# Substitutions in a nanobody directed at the Arabidopsis F-box protein At1g48060

The target is the F-box protein At1g48060 of *Arabidopsis thaliana*. The site is made largely of loops, with some strand and helix residues, and mixes aromatic and charged side chains. The binder is a 122-residue nanobody.

Target sequence: MKPQEEEEKNENMARKRSKSSSSLSIPLDIATDIFLRLPAKSVVRFSCVAKHWSSITTAPYFTNSFETRPNLLFFFKEADRFFVVTVPKPNRRPNESVSHTSSQILDSYQTPYPKHSCFTIKTESVHGLICFQRGTKPIVWNPTMRKFKPLRKPDKSWESLTVFLGYDPLERTHKVVAMPCDKASDECRILTLGSADQESWRTVKTNYKHHPSRGNRKNNYGPCRCINGVLYYLAEIDRHRLIGKFAFLGHSNVKNSLPMWVLEGEKKGEWSTYNFLPLSHYDRRLEFHFKLIGITNDGELIYVPNTVFKTFEVIYIDPIRKTFSLVKYEGVADKGFRQRNGLGEDKPLRGIQYSPNHVETLLSL

Starting nanobody: DVQLVESGGGLVQPGGSLRLSCVASGFTFSSYSMGWVRQAPGKGLEWVSDISYSGDTGYADSVKGRFAISRDNAKNTLYLQMNRLKPEDTAVYYCAAEIEITFSGEYEFDYAGQGTQVTVSS

Folding the sequences together gives this model.
Amino acid sequence: MKPQEEEEKNENMARKRSKSSSSLSIPLDIATDIFLRLPAKSVVRFSCVAKHWSSITTAPYFTNSFETRPNLLFFFKEADRFFVVTVPKPNRRPNESVSHTSSQILDSYQTPYPKHSCFTIKTESVHGLICFQRGTKPIVWNPTMRKFKPLRKPDKSWESLTVFLGYDPLERTHKVVAMPCDKASDECRILTLGSADQESWRTVKTNYKHHPSRGNRKNNYGPCRCINGVLYYLAEIDRHRLIGKFAFLGHSNVKNSLPMWVLEGEKKGEWSTYNFLPLSHYDRRLEFHFKLIGITNDGELIYVPNTVFKTFEVIYIDPIRKTFSLVKYEGVADKGFRQRNGLGEDKPLRGIQYSPNHVETLLSL
Amino acid sequence: DVQLVESGGGLVQPGGSLRLSCVASGFTFSSYSMGWVRQAPGKGLEWVSDISYSGDTGYADSVKGRFAISRDNAKNTLYLQMNRLKPEDTAVYYCAAEIEITFSGEYEFDYAGQGTQVTVSS
Repeated sequence: MKPQEEEEKNENMARKRSKSSSSLSIPLDIATDIFLRLPAKSVVRFSCVAKHWSSITTAPYFTNSFETRPNLLFFFKEADRFFVVTVPKPNRRPNESVSHTSSQILDSYQTPYPKHSCFTIKTESVHGLICFQRGTKPIVWNPTMRKFKPLRKPDKSWESLTVFLGYDPLERTHKVVAMPCDKASDECRILTLGSADQESWRTVKTNYKHHPSRGNRKNNYGPCRCINGVLYYLAEIDRHRLIGKFAFLGHSNVKNSLPMWVLEGEKKGEWSTYNFLPLSHYDRRLEFHFKLIGITNDGELIYVPNTVFKTFEVIYIDPIRKTFSLVKYEGVADKGFRQRNGLGEDKPLRGIQYSPNHVETLLSL
Repeated sequence: DVQLVESGGGLVQPGGSLRLSCVASGFTFSSYSMGWVRQAPGKGLEWVSDISYSGDTGYADSVKGRFAISRDNAKNTLYLQMNRLKPEDTAVYYCAAEIEITFSGEYEFDYAGQGTQVTVSS
């Protein structure tokens, strides 16, 4: 073929490809919007199929913008395996005061359990990450990417500590905070994830000596909350209010009520107390089998079973609107789930840890 | 003033049977999941069996098919029928309410009894 004929054929092929891409393809900005709304497993699958999809989904802009609806994550161990399940938060009709619904799980997987299995679960899910501690060593987990990252000890001289996880919305970074827990201290250690010195702990002085408080089995409200870059937690001294409005669920000293302290402003010491009804008000026979594990970003109390036999039910209570929702999640603890995962049919699932408000993140650890 | 009182332990030959009982008081028995844990000499606690408030049962692999848990809510009593006993079943058996094994492997209970000794030897 002559050179000019090849050029015309190539231009025709280019125009044909361009027209075909125009008429059959999705514009880049629309494709990005579609991917941002997909489950993380779908995004990962698409990034493995085509190079240009991979370049979109791995770019810092995309990974920083990717965030799914909050869900309930739970996990447990059996033998050497670590089982992870996510379930959706139910959509409730605004005017429905009591509902009983069924729902399907979003995802489940199992993975080898990290060495030295004596983790304590001290953090809620914060922007898709969870931090464990094993003794004095923090371990960061991205459940979406199925990755664990051990961090160096915050201080070689500390024999016990509590770890918190926060997210700075201005920097768009996670921060790990460590404090000694068996002695009052005015120092903490902070580590920023994703920095060039990811394992560098810096010392920060607090305004007052304190140590973190512990929850108990029946009223485990979680160790902390991170709201707009401010870390709030229960302590033996109540001086860890920093910025913004937030609410704490307190340890109730009244059997038929649960106090909630709400910071009404940024002025020191201006707290309002609200009491709301415990689970026994809504269903007395269920209280003994459910425990409070936290609160959703929408202000709903979450109650989960103490032990999971053959069914998995979760109770959501809105204490302001006084609504009660019981959700039975299909595909958890049943015969099919147990067979697919090699679990015994006659064993209750035990040692289940729950993380409300979990969103999926593609952050690389 | 919650009490869980175990009884029915004793010495038995291998292949024999025992029936443990646990009488509860001081709480609403029918609202609780109940179960048995055991502690062999020099060992830690081991979960044996549970029965939920609604009657669902669970068994450890080491006892499945040999032990049967039941409850009588009218009598506030939990039972464990133990058949085909082995020397490995020798332990103190504790009745407990709301048995939890934490993610770290620690045992927690709302209530637990003082235990009854079961000894299986020839």

Numbering is sequential along each chain and follows no antibody scheme. All structures and outcomes are computed, and none has been confirmed by experiment.

Initially, the binder's first complementarity-determining region (CDR1) meets target Phe288, CDR2 rests on target Phe309, and CDR3 runs past target Arg350 to a cluster of phenylalanines. The starting nanobody is the first running best.

## 1. p.Ile101Phe + p.Phe103Trp + p.Gly105Asp

All three substitutions lie in CDR3. Ile101 lies against target Arg350 and shares a backbone hydrogen bond with Gly351. Phe103 sits in a pocket of target Phe75, Phe76, Lys77, Phe82, Phe119 and Gln353, while Gly105 has no steady partner.

The predicted effect on binding is a probable impairment. The mutant cannot be placed on the target with confidence. Enlarging two nearby interface residues may crowd the loop, but no single cause is isolated.

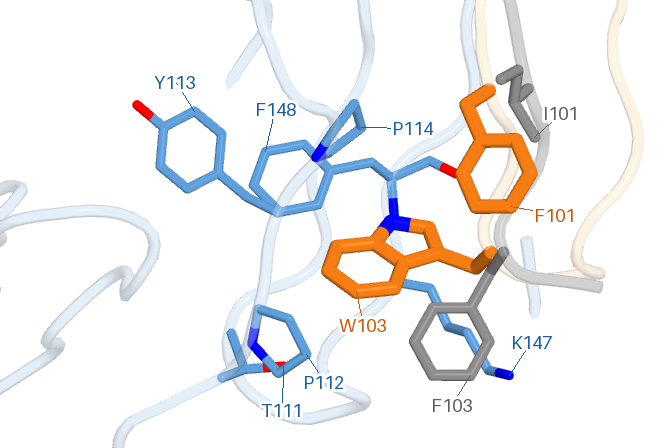
Substitutions p.Phe103Trp and p.Ile101Phe, with the old binder laid onto the new pose near target Tyr113, Lys147 and Phe148 (old side chains gray, new ones orange, target residues blue). Here and below, any dashes link polar atoms that lie close in one sampled model; the text follows the consensus of the predictions, so the two can differ.

## 2. p.Gly58Ala + p.Phe103Trp + p.Gly105Asp

The same changes at pocket residue Phe103 and unengaged Gly105 accompany one at binder Gly58, which grazes target Phe309, Asp346 and Pro348.

The model returns impaired binding for this combination. No reliable pose emerges to explain the loss, which here occurs with binder Ile101 intact.

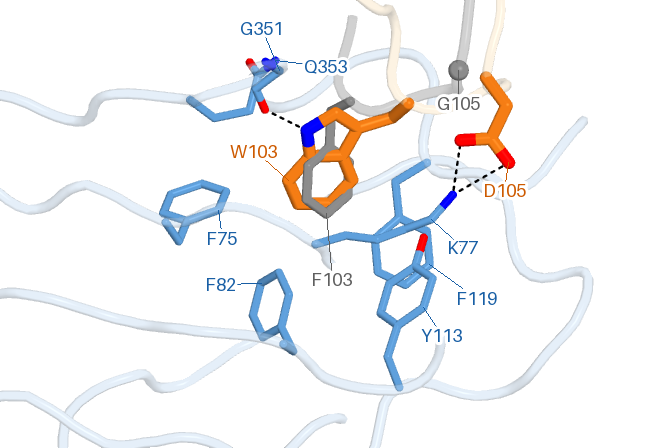
Substitutions p.Phe103Trp and p.Gly105Asp, with target Phe75, Lys77, Phe82 and Phe119.

## 3. p.Ser54Tyr + p.Glu98Gln + p.Phe103Trp

Ser54 in CDR2 makes no lasting contact, Glu98 at the base of CDR3 hydrogen-bonds to target Asn306, and Phe103 occupies the aromatic pocket.

The computed consequence is weakened binding. Placement is again uncertain, so the effects of the two larger rings and the lost charge cannot be separated.

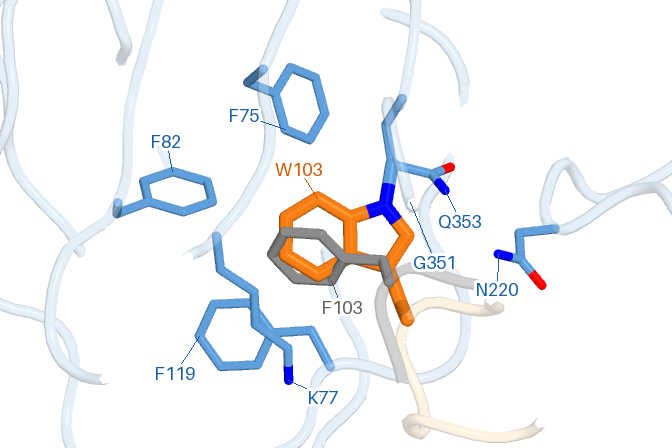
Substitution p.Phe103Trp, with target Phe75, Phe82, Phe119 and Asn220.

## 4. p.Ser54Arg + p.Phe103Trp

This mutant puts a positive charge at the binder's unengaged Ser54 and enlarges the ring that sits among the target phenylalanines.

If these substitutions go ahead, the running best is expected to remain the better binder. There is no dependable pose to interpret. Trp103 is common to every mutant so far, but none tests it alone.

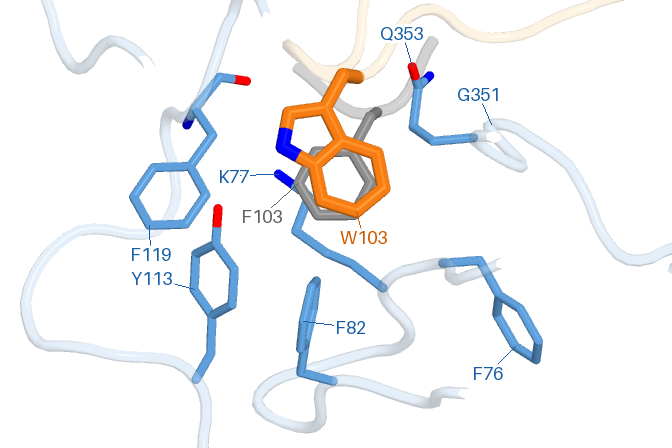
Substitution p.Phe103Trp, with target Phe76, Lys77, Phe82 and Tyr113.

## 5. p.Glu98Gln + p.Phe103Trp + p.Tyr107Trp

Within CDR3, Glu98 bonds to target Asn306, Phe103 fills the pocket, and Tyr107 has no regular contact.

By the model's reckoning, this variant is a stronger binder than the running best, and all three substitutions are carried forward. Gln98 hydrogen-bonds to the backbone of target Phe288. Trp103 keeps the pocket's packing contacts and adds target Tyr113, with a hydrogen bond, while Trp107 lies against target Arg350. Binder Ile101 loses its backbone bond to target Gly351, and binder Asp110 its salt bridge to target Arg217.

Mutant 3 also contains Gln98 and Trp103, so the difference lies in gaining Trp107, omitting Tyr54, or both. A broad indole ring suits an arginine neighbour and may steady the loop.

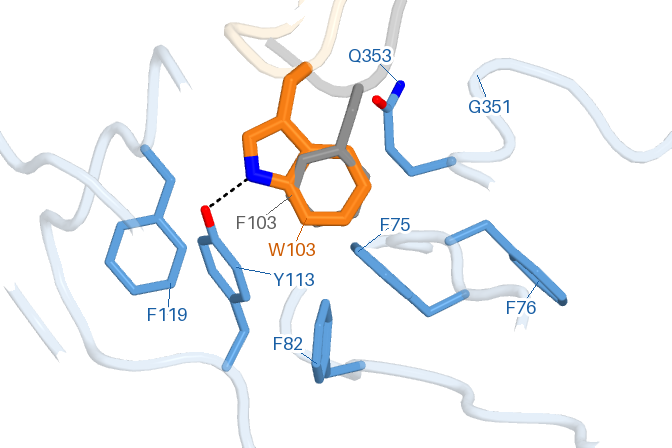
Substitution p.Phe103Trp, with target Phe75, Phe76, Phe82, Tyr113 and Phe119.

## 6. p.Gln98Glu + p.Ile101Tyr + p.Trp107Tyr

Two reversions accompany a larger residue at binder position 101. Gln98 bonds to the target Phe288 backbone, and both Ile101 and Trp107 rest on target Arg350.

A large impairment of binding is the probable result in the model. No trustworthy pose remains. Altering two partners of Arg350 together may unsettle CDR3, although the restored charge could also contribute.

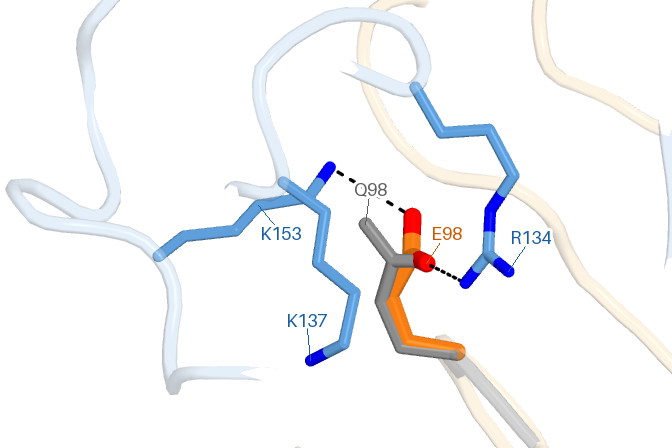
Substitution p.Gln98Glu, with the old binder laid onto the new pose near target Arg134, Lys137 and Lys153.

## 7. p.Gln98Glu + p.Glu106Tyr + p.Trp107Tyr

The same reversions, at the residues facing target Phe288 and Arg350, now accompany a change at binder Glu106, which has no steady partner.

Model output shows greatly impaired binding, again without a credible pose. The shared reversions are the simplest explanation for both losses, suggesting that Gln98, Trp107 or the pair supports the Trp103-bearing loop.

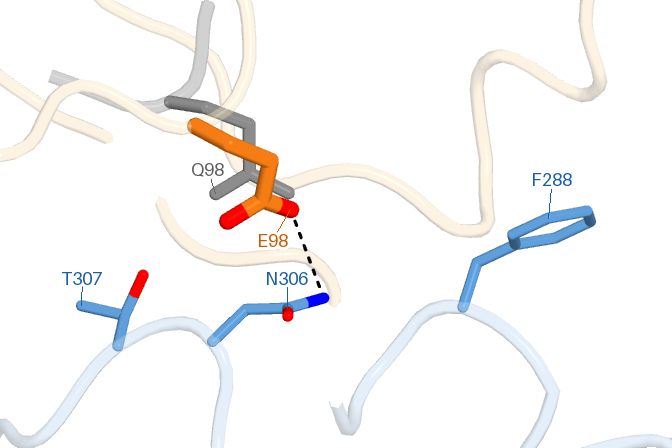
Substitution p.Gln98Glu, with target Phe288, Asn306 and Thr307.

## 8. p.Ser52Val + p.Gln98Met

Two polar binder residues become hydrophobic: Ser52, which touches target Phe309, and Gln98, which bonds to the target Phe288 backbone.

The predicted consequence is weakened binding. Val52 contacts target Thr307 and Phe309, and Met98 contacts target Asn306. Other contacts appear elsewhere, but binder Trp103 loses target Phe119. Methionine cannot replace the amide's hydrogen bond, which may outweigh the added packing, though valine could share responsibility.

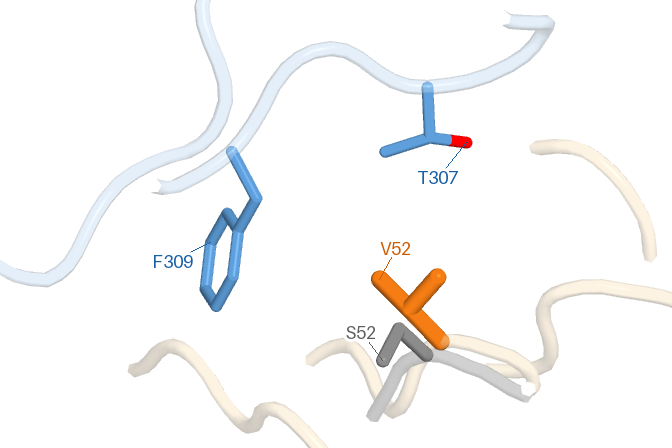
Substitution p.Ser52Val, with target Thr307 and Phe309.

## 9. p.Ser30Asp + p.Ser104Asp + p.Gly105Asn

These binder positions are peripheral. Ser30 and Gly105 have no stable contacts, and Ser104 only brushes target Cys118.

With these substitutions, the running best is predicted to be outperformed, and the mutant replaces it. Asp104 forms a salt bridge with target Arg217, Asn105 grazes target Lys77, and Asp30 has no steady partner. Binder Tyr53 also gains target Leu286. Added negative charge plausibly suits the basic residues around the site, but the individual contributions are unresolved.

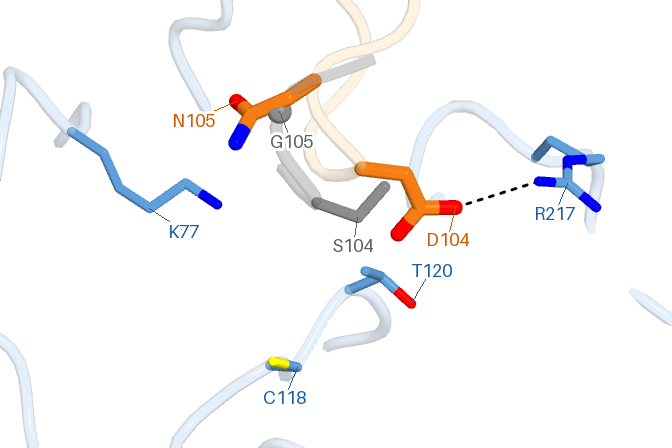
Substitutions p.Ser104Asp and p.Gly105Asn, with target Lys77, Cys118, Thr120 and Arg217.

## 10. p.Trp103Tyr

Binder Trp103 now contacts target Phe75, Phe76, Lys77, Phe82, Phe119, Thr120 and Gln353, and its backbone hydrogen-bonds to Lys77.

By the model's reckoning, the variant is a far weaker binder than the running best. Tyr103 lies along target Tyr113 and Ser117 to Thr120, making new hydrogen bonds but leaving Phe75, Phe76, Lys77, Phe82 and Gln353. Neither these bonds nor new CDR1 contacts compensate. This single substitution suggests that filling the aromatic pocket matters more than polar bonding along its edge.

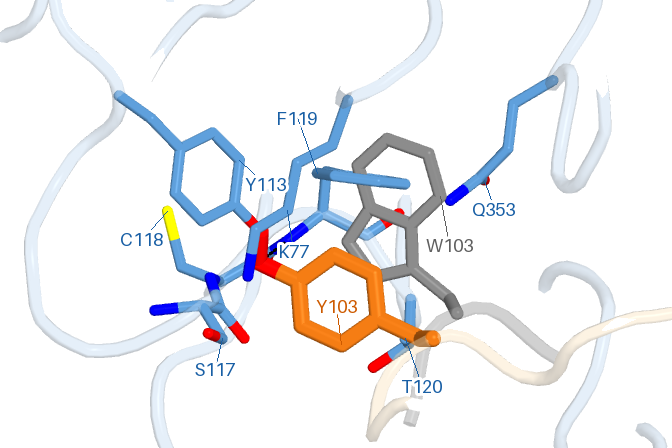
Substitution p.Trp103Tyr, with target Tyr113, Ser117, Cys118, Phe119 and Thr120.

## 11. p.Ser31Thr

In the running best, Ser31 of CDR1 makes only glancing contact with target Arg284, Arg285 and Phe288.

The modelled effect on binding is a probable slight improvement, and the substitution is kept. Thr31 packs against those same residues, and binder Tyr53 gains target Arg285. The extra methyl group likely fills a small gap while the hydroxyl is preserved.

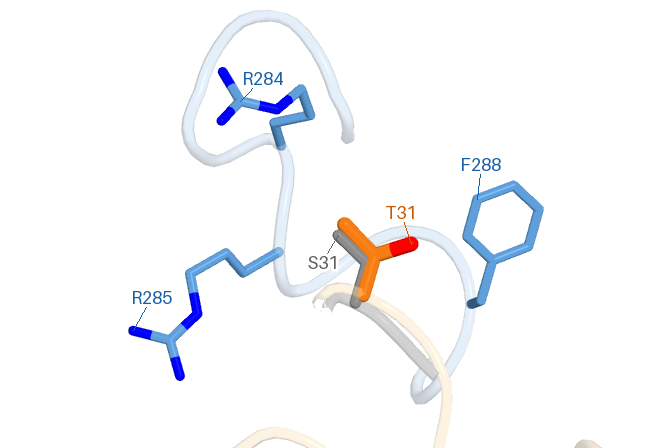
Substitution p.Ser31Thr, with target Arg284, Arg285 and Phe288.

## 12. p.Glu100Ala

Glu100 of CDR3 lies against target Asn306, and alanine removes both its reach and its charge.

The model reports impaired binding. Ala100 merely skims target Arg350, and new CDR3 contacts with target Arg217, Lys218 and Asn220 do not offset the change. Glutamate probably contributes through packing, attraction to the basic surroundings, or both.

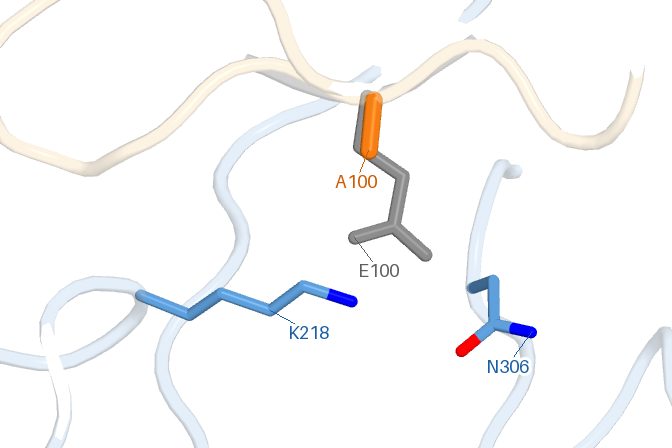
Substitution p.Glu100Ala, with target Lys218 and Asn306.

## 13. p.Ser54Arg + p.Asp104Glu + p.Glu108Thr

Binder Ser54 is unengaged, and Asp104 no longer holds a steady contact in the running best. Binder Glu108 forms a salt bridge with target Arg217.

The computed consequence is strengthened binding, and all three substitutions are retained. Arg54 hydrogen-bonds to target Thr311 and forms a salt bridge with Glu313. Glu104 grazes target Cys118 and Thr120, Thr108 has no partner, and binder Tyr53 loses target Leu286.

Arginine's reach to an acidic residue is the likeliest source of the gain, though it is not isolated. Mutant 4 also carries Arg54, so any benefit seems to depend on the surrounding sequence.

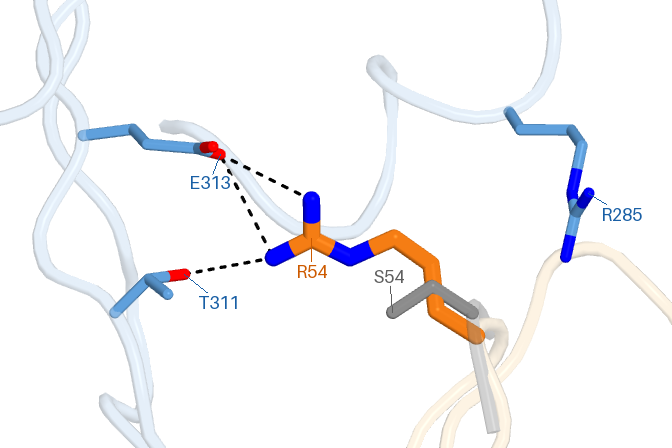
Substitution p.Ser54Arg, with target Arg285, Thr311 and Glu313.

## 14. p.Asp50Tyr + p.Thr108Glu

Asp50, at the start of CDR2, touches target Phe309 and forms a salt bridge with target Arg350. Binder Thr108 is unengaged.

If this pair goes ahead, the running best is expected to be much the better binder. The mutant has no convincing pose. Because earlier designs tolerate Glu108, the likelier cause is Tyr50, which removes a charge pair and adds bulk within the interface.

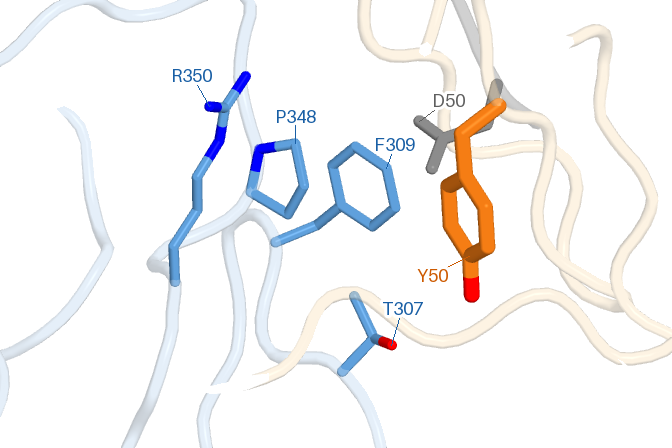
Substitution p.Asp50Tyr, with target Thr307, Phe309, Pro348 and Arg350.

## 15. p.Asp30Ser + p.Thr31Ser + p.Asn105Gly

Three binder residues revert. Asp30 by now forms a salt bridge with target Arg284. Thr31 contacts target Arg285 and Phe288 and bonds through its backbone to His289, while Asn105 brushes target Lys77.

The model rates this variant a weaker binder than the running best. Ser31 keeps only Arg285, and Ser30 and Gly105 have no steady partners. Binder Tyr53 loses a backbone bond to target Arg285, while Ile99 gains one to target Thr307. A looser hold of CDR1 on the target's arginine-bearing helix probably explains the loss.

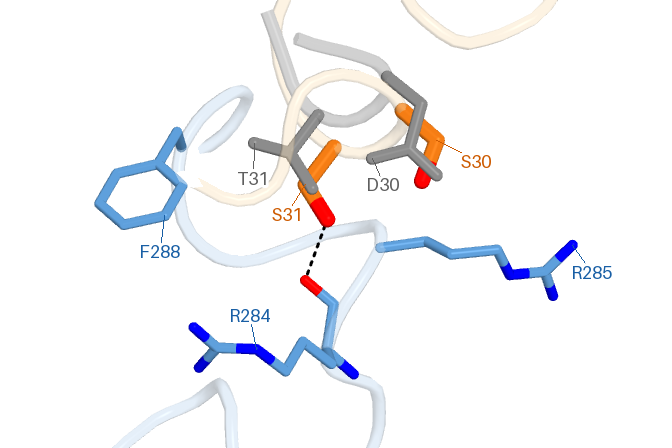
Substitutions p.Thr31Ser and p.Asp30Ser, with target Arg284, Arg285 and Phe288.

## 16. p.Asn105Gly + p.Glu106Gln + p.Thr108Gln

In CDR3, Asn105 lightly touches target Lys77, while Glu106 and Thr108 make no sustained contact.

The prediction for binding is a probable wash, and the running best stands. None of the new residues engages the target steadily. Binder Tyr53 regains target Leu286, and Thr31 loses its bond to target His289. These CDR3 positions appear tolerant, which supports attributing the loss in mutant 15 mainly to CDR1.

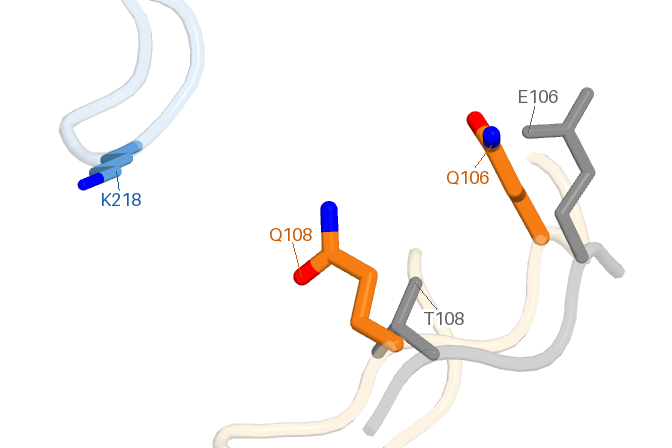
Substitutions p.Thr108Gln and p.Glu106Gln, with target Lys218.

## The resulting design and the target's preferences

The best design overall is mutant 13, which differs from the start by p.Ser30Asp + p.Ser31Thr + p.Ser54Arg + p.Glu98Gln + p.Phe103Trp + p.Ser104Glu + p.Gly105Asn + p.Tyr107Trp + p.Glu108Thr. It is predicted to bind far better than the starting nanobody, with moderate confidence in the modelled interface.

Final nanobody: DVQLVESGGGLVQPGGSLRLSCVASGFTFDTYSMGWVRQAPGKGLEWVSDISYRGDTGYADSVKGRFAISRDNAKNTLYLQMNRLKPEDTAVYYCAAQIEITWENEWTFDYAGQGTQVTVSS

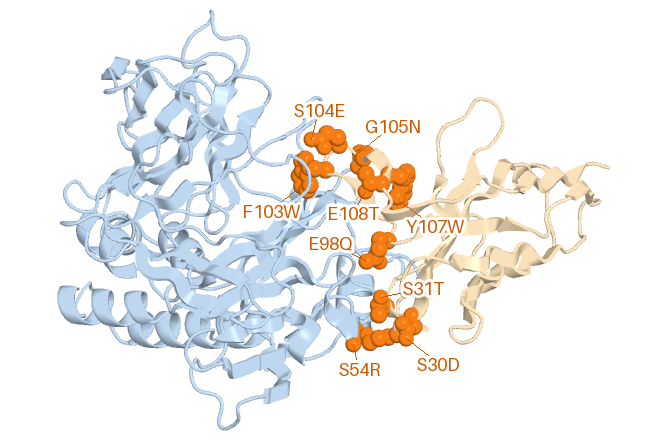
The whole final complex, with the target pale blue, the binder pale orange and the side chains that differ from the start as orange spheres.

The predictions favor a large aromatic residue at binder position 103, seated against target Phe75, Phe76 and Phe82. Tryptophan serves well alongside Gln98, which bonds to the target Phe288 backbone, and Trp107, which covers target Arg350. Every Trp103 mutant lacking Trp107 fares worse than its running best. Target Arg350 also meets binder Trp47, Ile101 and the small, acidic Asp50, while binder Tyr59 and Lys64, both untested, hold target Asp346.

Around this core, the predictions favor glutamate over alanine at binder position 100 and, slightly, threonine over serine at 31. Less certainly, they favor complementary charges: Asp30 facing target Arg284, and Arg54 facing target Glu313. Binder positions 105, 106 and 108 appear to allow variation. The changes to avoid are tyrosine at 103 and alanine at 100 and, on the evidence of combined substitutions, a bulky ring at 50 or 101 and loss of the amide at 98 or the indole at 107.